A histidine on one of the target's helices marked the spot where two loops of a nanobody met. That target was a DUF7344 domain-containing protein from Natrialbaceae. Every structure and binding effect described here came from prediction, and none from measurement.

The target's sequence was: MVFRCIWDMLDEIMAALANGHRRQLLVALLEHNPQEAVQTPEGVRVDGEQLANLQVEMYHNHLPRLEEAGFITWDREQHVVERGPQFEQIKPVLEVFEENANELPVDWP

The starting nanobody, our first lead, was: QLQLVESGGGLVQAGGSMRLSCAASRNIRSLIVGWHRQAPGKQRELVAKIFDGSTVYADSVKGRFTISRDNTKNTVYLQMNSLKVEDTAVYYCAAGVGVWSISYWGQGTQVTVSS

Numbering ran sequentially along each chain, with no antibody scheme, making that histidine H21.

The first variant combined S54Y and V97Q. Binder S54, in CDR2, had hydrogen-bonded to target Q50 and touched G48 and L51, while binder V97, in CDR3, lay against target Q24 and L25. Relative to the current lead, the pair was predicted to strongly disfavor complex formation. No reliable pose emerged, so neither substitution could be singled out.

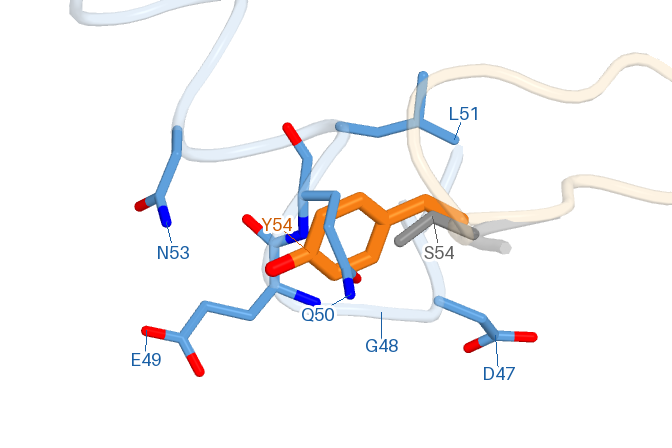
S54Y overlaid on the lead's pose near target G48, Q50 and L51, with the old side chain gray, the new orange and target residues blue. Each close-up shows one of several predicted models, with close polar atoms joined by dashes; some don't hold up in repeat predictions, and the text doesn't count them.

Next came R29H in CDR1, where the arginine had only grazed target D107. With it introduced, predicted binding stayed about the same. The histidine made no lasting contact, suggesting a peripheral position.

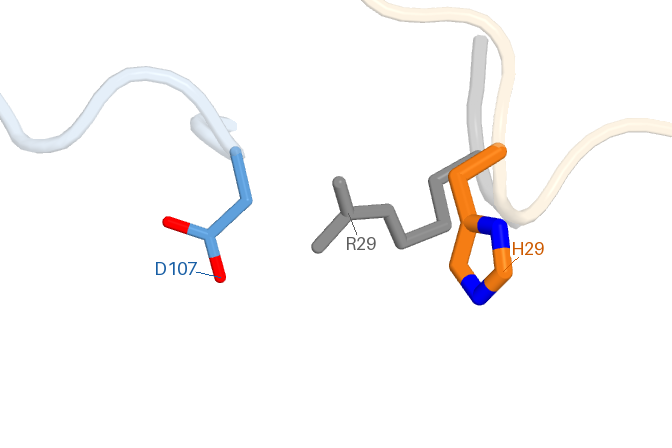
R29H beside target D107.

R26L and S54N replaced a CDR1 arginine that formed a salt bridge with target E31 and touched P109, and the serine bonded to target Q50. This variant's modelled engagement faded sharply. It had no dependable pose, so lost polar contacts were only a plausible explanation.

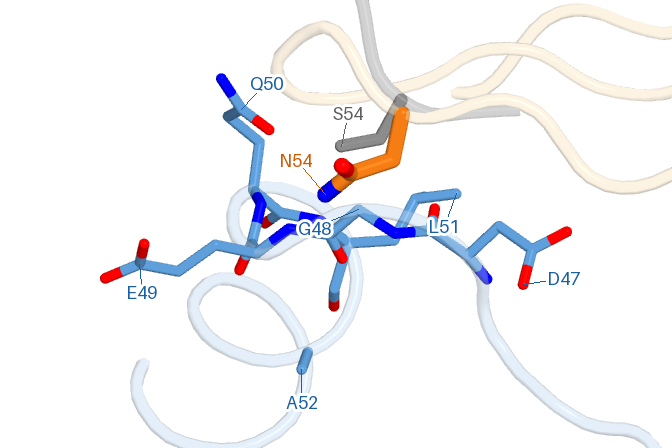
S54N overlaid on the lead's pose, near target D47 through A52.

N27T came with D52H. The asparagine had hydrogen-bonded to the backbone of target D107, and the aspartate had rested on target Q50. The pair seemed to leave computed affinity intact. Both new side chains kept those neighbors, and although the bond to D107 disappeared, binder G53 gained a backbone bond to target Q50, perhaps compensating.

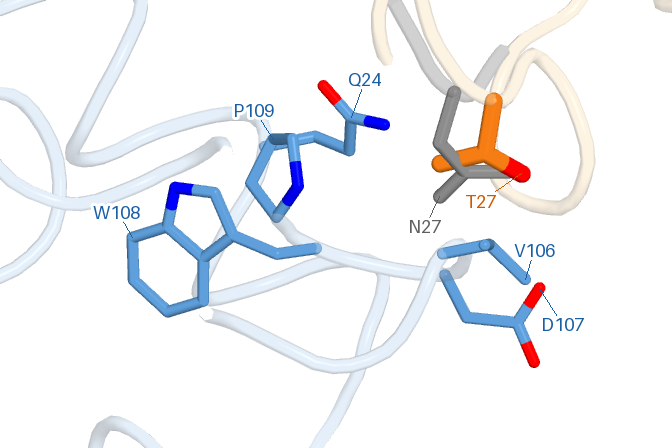
N27T near target V106, D107 and W108.

D52G and S54E changed two binder residues touching target Q50. Relative to the current lead, predicted complex formation was essentially unaffected. The glycine hardly reached Q50, but the glutamate hydrogen-bonded to the backbone of target E49, Q50 and L51. A carboxylate can accept bonds from backbone amides, so it probably stood in for the serine's hydroxyl.

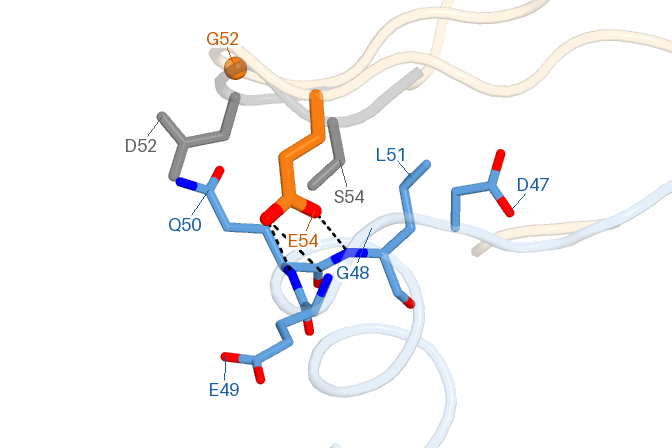
S54E and D52G beside target E49, Q50 and L51.

Then came Y57F and S101N. The CDR2 tyrosine had made no steady contact, and the CDR3 serine had leaned on target E36. With both introduced, predicted binding improved greatly, and this became the current lead. Binder F57 formed a backbone-to-backbone hydrogen bond with target R45, and binder N101 bonded to target Q35. Binder W100 also traded target Q39 and T40 for A37, Y59 and a backbone bond with V38. Both loops may have seated better, though the credit belonged to the pair.

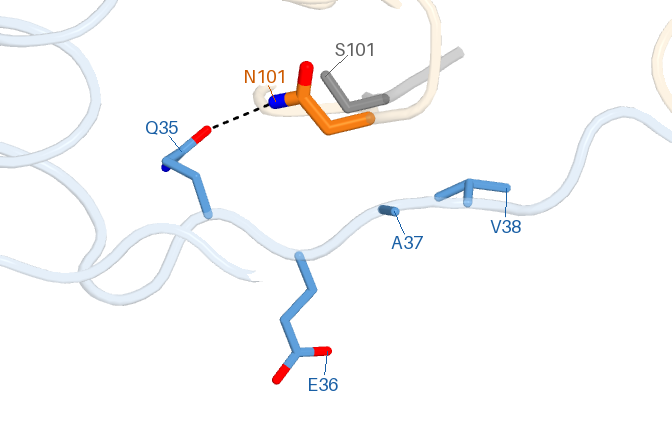
S101N near target Q35, E36, A37 and V38.

V97M lengthened the binder side chain resting on target Q24 and L25. The variant's predicted engagement fell steeply. Methionine kept both contacts and reached target M58, but binder W100 lost target Y59. The extra length probably disturbed the surrounding loop, outweighing the added contact.

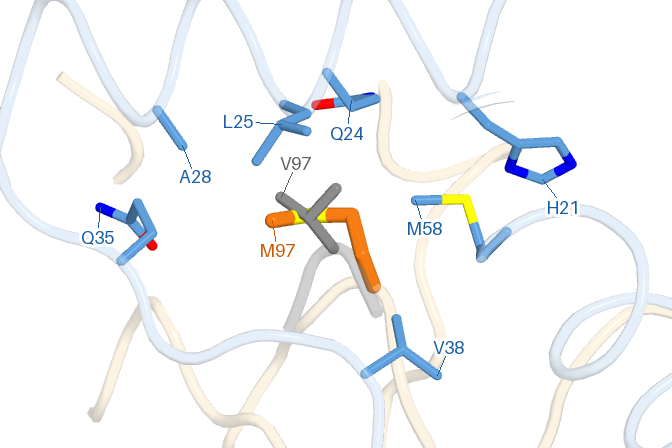
V97M among target Q24, L25 and M58.

S54V was paired with T55A. In the current lead, the serine hydrogen-bonded to the target backbone from G48 through L51, and the threonine shared a backbone bond with target D47. The pair seemed to diminish computed affinity greatly. Valine merely touched target Q50, and alanine lost steady contact. Lacking a hydroxyl, valine presumably could not sustain that network, although T55A may also have mattered.

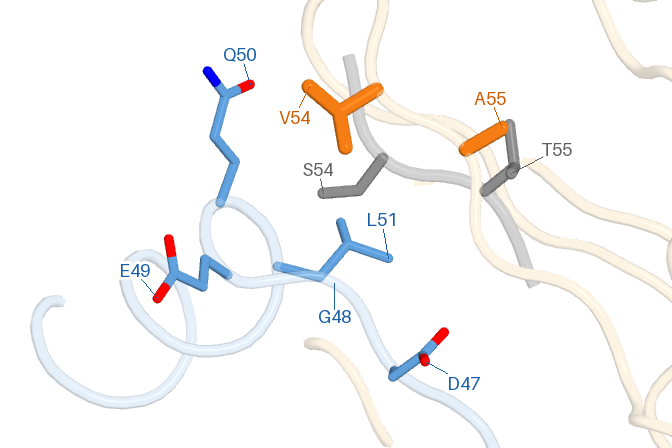
S54V and T55A beside target D47 through L51.

D52T replaced the binder aspartate lying against target Q50. Relative to the current lead, it strongly disfavored the modelled complex. Threonine only brushed Q50, but so had the glycine tolerated in an earlier background, so the contacts did not explain this result.

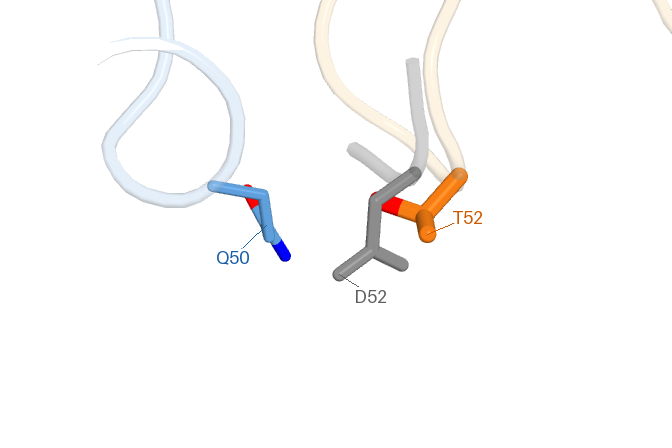
D52T beside target Q50.

In CDR1, L31F exchanged a leucine that touched target Q24. With it introduced, predicted binding weakened severely. Phenylalanine still met Q24, but binder R26 lost its salt bridge to target E31, and binder N27 its backbone bond to target Q24. The rigid ring likely displaced its neighbors.

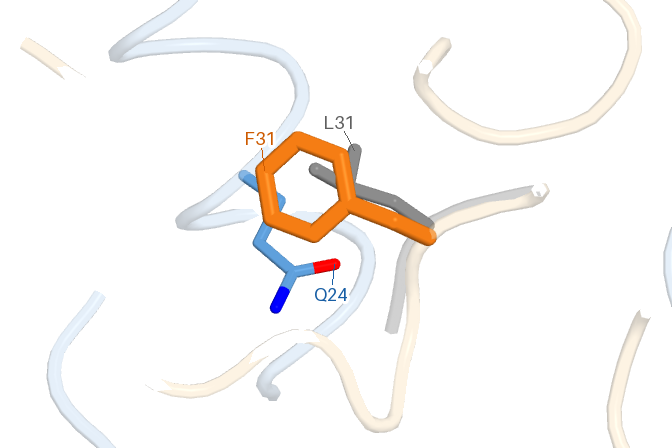
L31F against target Q24.

G98W and W100F moved a tryptophan along CDR3. The glycine had lacked steady contacts, while the old tryptophan touched target A37, Y59 and H79 and shared a backbone bond with V38. The variant's predicted engagement intensified, making it the current lead. Binder W98 spread across target Q35, E36, M58, Y59 and V81, while binder F100 kept the backbone bond and touched target V46. The indole probably covered an underused, partly hydrophobic surface, with the smaller phenylalanine perhaps making room, but neither substitution was tried alone.

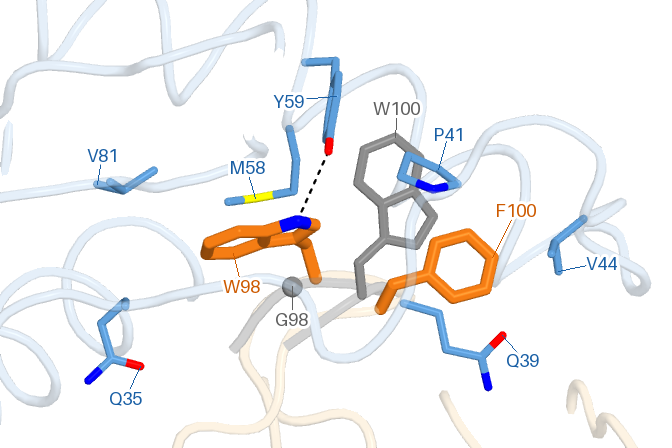
G98W and W100F near target Q35, V44, M58, Y59 and V81.

R26L, by itself, removed the arginine then bridging to target E31 and E98 and touching P109. It seemed to cut computed affinity drastically. Leucine found no lasting partner, suggesting that this acidic patch called for a long, positively charged side chain.

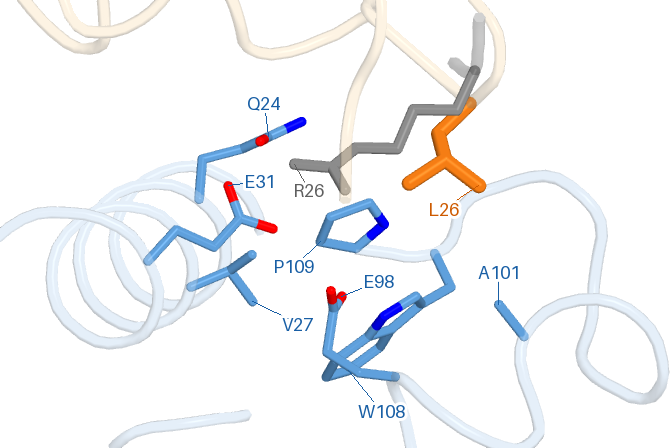
R26L near target E31, E98 and P109.

S30L altered the binder serine beside target G20 and H21, whose backbone bonded to that histidine. Relative to the current lead, it was predicted to favor complex formation, and it was carried forward. Leucine touched both residues and added target Q24. Glycine leaves room on a helix surface, and filling that space apparently outweighed some lost polar contacts.

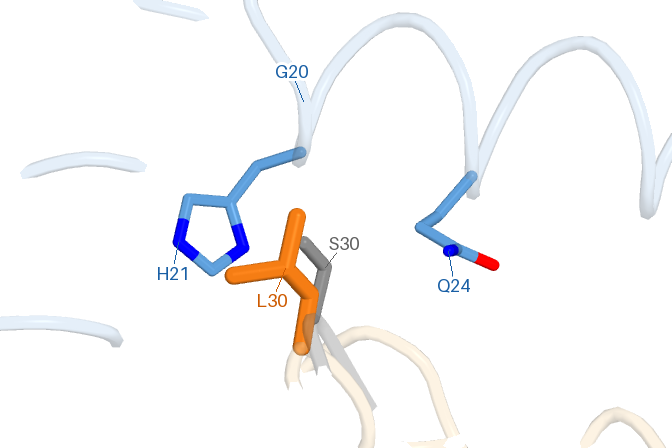
S30L against target G20, H21 and Q24.

F51S replaced a CDR2 ring sitting among target H21, Q50, L51 and L54. With serine introduced, predicted binding became far weaker. Only the contact with target L51 survived there, and binder S54 lost a hydrogen bond to target Q50. Serine was probably too small and polar for this leucine-lined surface.

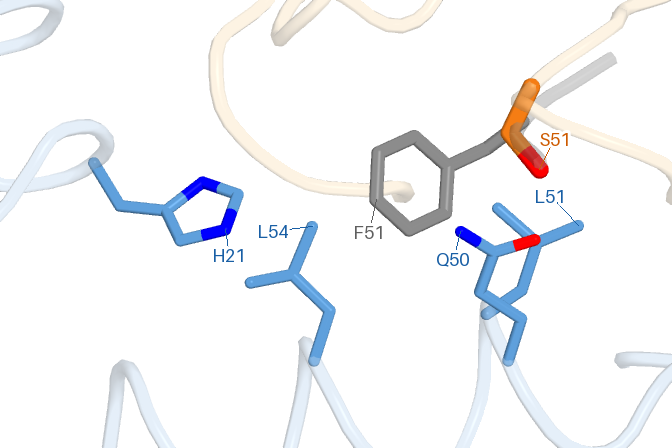
F51S among target H21, Q50, L51 and L54.

L31R came with N101S. The leucine had touched target Q24, and the asparagine had bonded to target Q35 and the E36 backbone. This variant's modelled engagement faded greatly. Arginine kept Q24 and serine kept Q35, but the E36 bond vanished, the pose shifted, and binder L30 left target G20 and H21. Either substitution could have driven that movement.

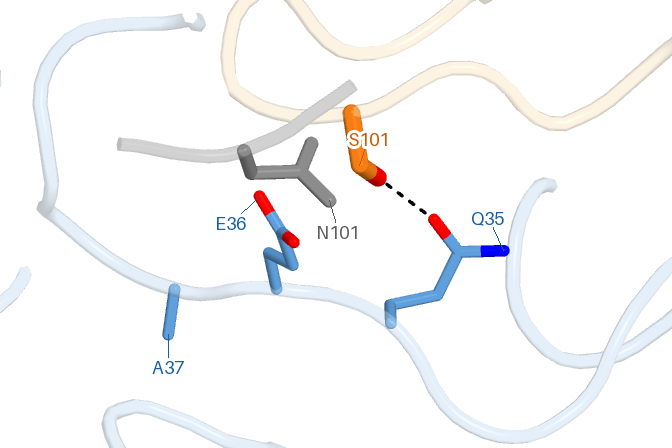
N101S near target Q35, E36 and A37.

L30T and L31T changed adjacent binder leucines that together covered target G20, H21 and Q24. The pair seemed to lower computed affinity sharply. Binder T30 touched target H21 and hydrogen-bonded to Q24, which binder T31 scarcely reached. The new bond apparently could not repay the lost nonpolar packing.

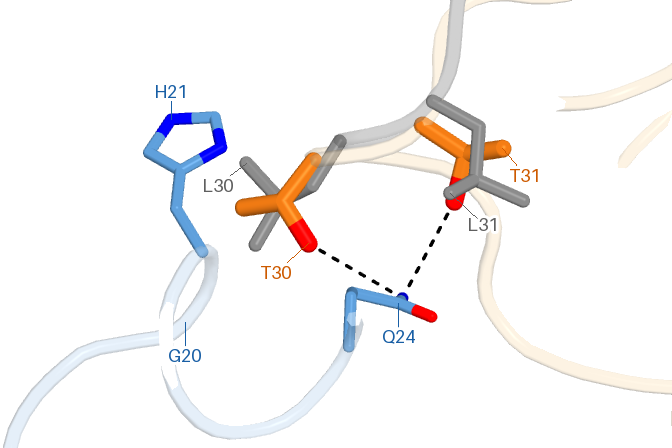
L30T and L31T beside target G20, H21 and Q24.

R26I and N101F replaced the arginine contacting target E31 and P109, and the asparagine bonded to target Q35 and E36. Relative to the current lead, they were predicted to heavily disfavor complex formation. Isoleucine retained only P109, while phenylalanine lay against target Q35, E36, A37 and H79 without hydrogen bonds. Given R26L, the missing salt bridge may have sufficed, leaving the effect of N101F uncertain.

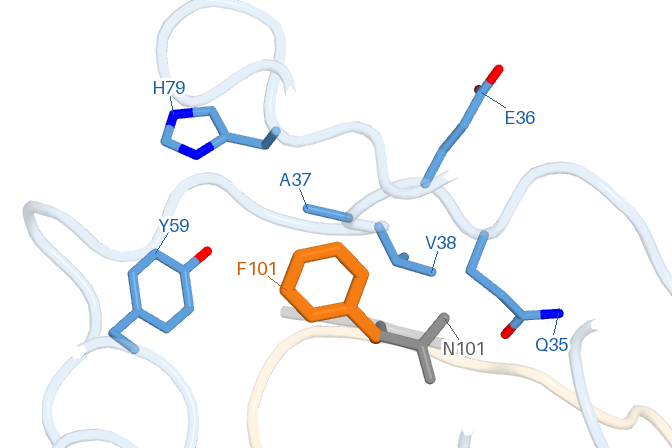
N101F near target Q35, E36, A37 and H79.

V97Y and I102F put rings in place of the valine on target Q24 and L25 and the isoleucine on target V38. With both introduced, predicted binding weakened greatly. Tyrosine touched target Q24 and A28, phenylalanine made no steady contact, and binder W98 lost target L25, Q35 and V81. As with V97M, added bulk may have unseated a nearby tryptophan.

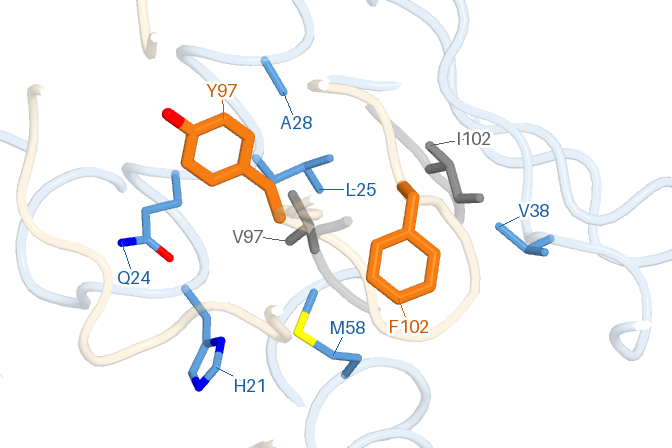
V97Y and I102F near target Q24, L25, A28 and V38.

The best design overall therefore carried S30L, Y57F, G98W, W100F and S101N. It was predicted to bind far better than the start, with a confidently modelled interface.

Its sequence was: QLQLVESGGGLVQAGGSMRLSCAASRNIRLLIVGWHRQAPGKQRELVAKIFDGSTVFADSVKGRFTISRDNTKNTVYLQMNSLKVEDTAVYYCAAGVWVFNISYWGQGTQVTVSS

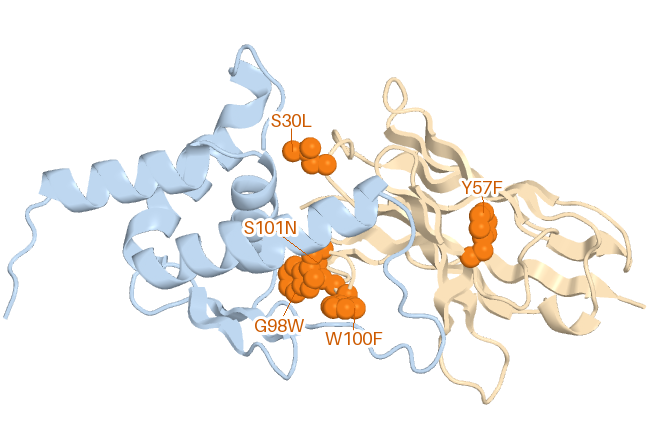
The whole final complex, with the target pale blue, the binder pale orange and side chains differing from the start as orange spheres.

So what did this target want from a binder? In CDR1, the predictions favored arginine at 26 to pair with target E31, and leucines at 30 and 31 against target G20, H21 and Q24. In CDR2, they favored phenylalanine at 51 over the target's L51 and L54, and a hydrogen-bonding side chain such as serine at 54 for the backbone around target Q50. In CDR3, they favored a compact valine at 97, tryptophan at 98 together with phenylalanine at 100 around target M58 and Y59, and asparagine at 101 facing target Q35 and E36, a gain seen alongside binder F57.

The predictions argued against making binder position 26 hydrophobic, shrinking 51, enlarging 97, or placing phenylalanine at 31 or threonine at 52. Paired substitutions also cautioned against valine at 54 and threonines at 30 and 31. Larger side chains fared best where a glycine or small serine seemed to leave space open, as at 98 and 30, and poorly where they cost neighboring residues their packing against the target.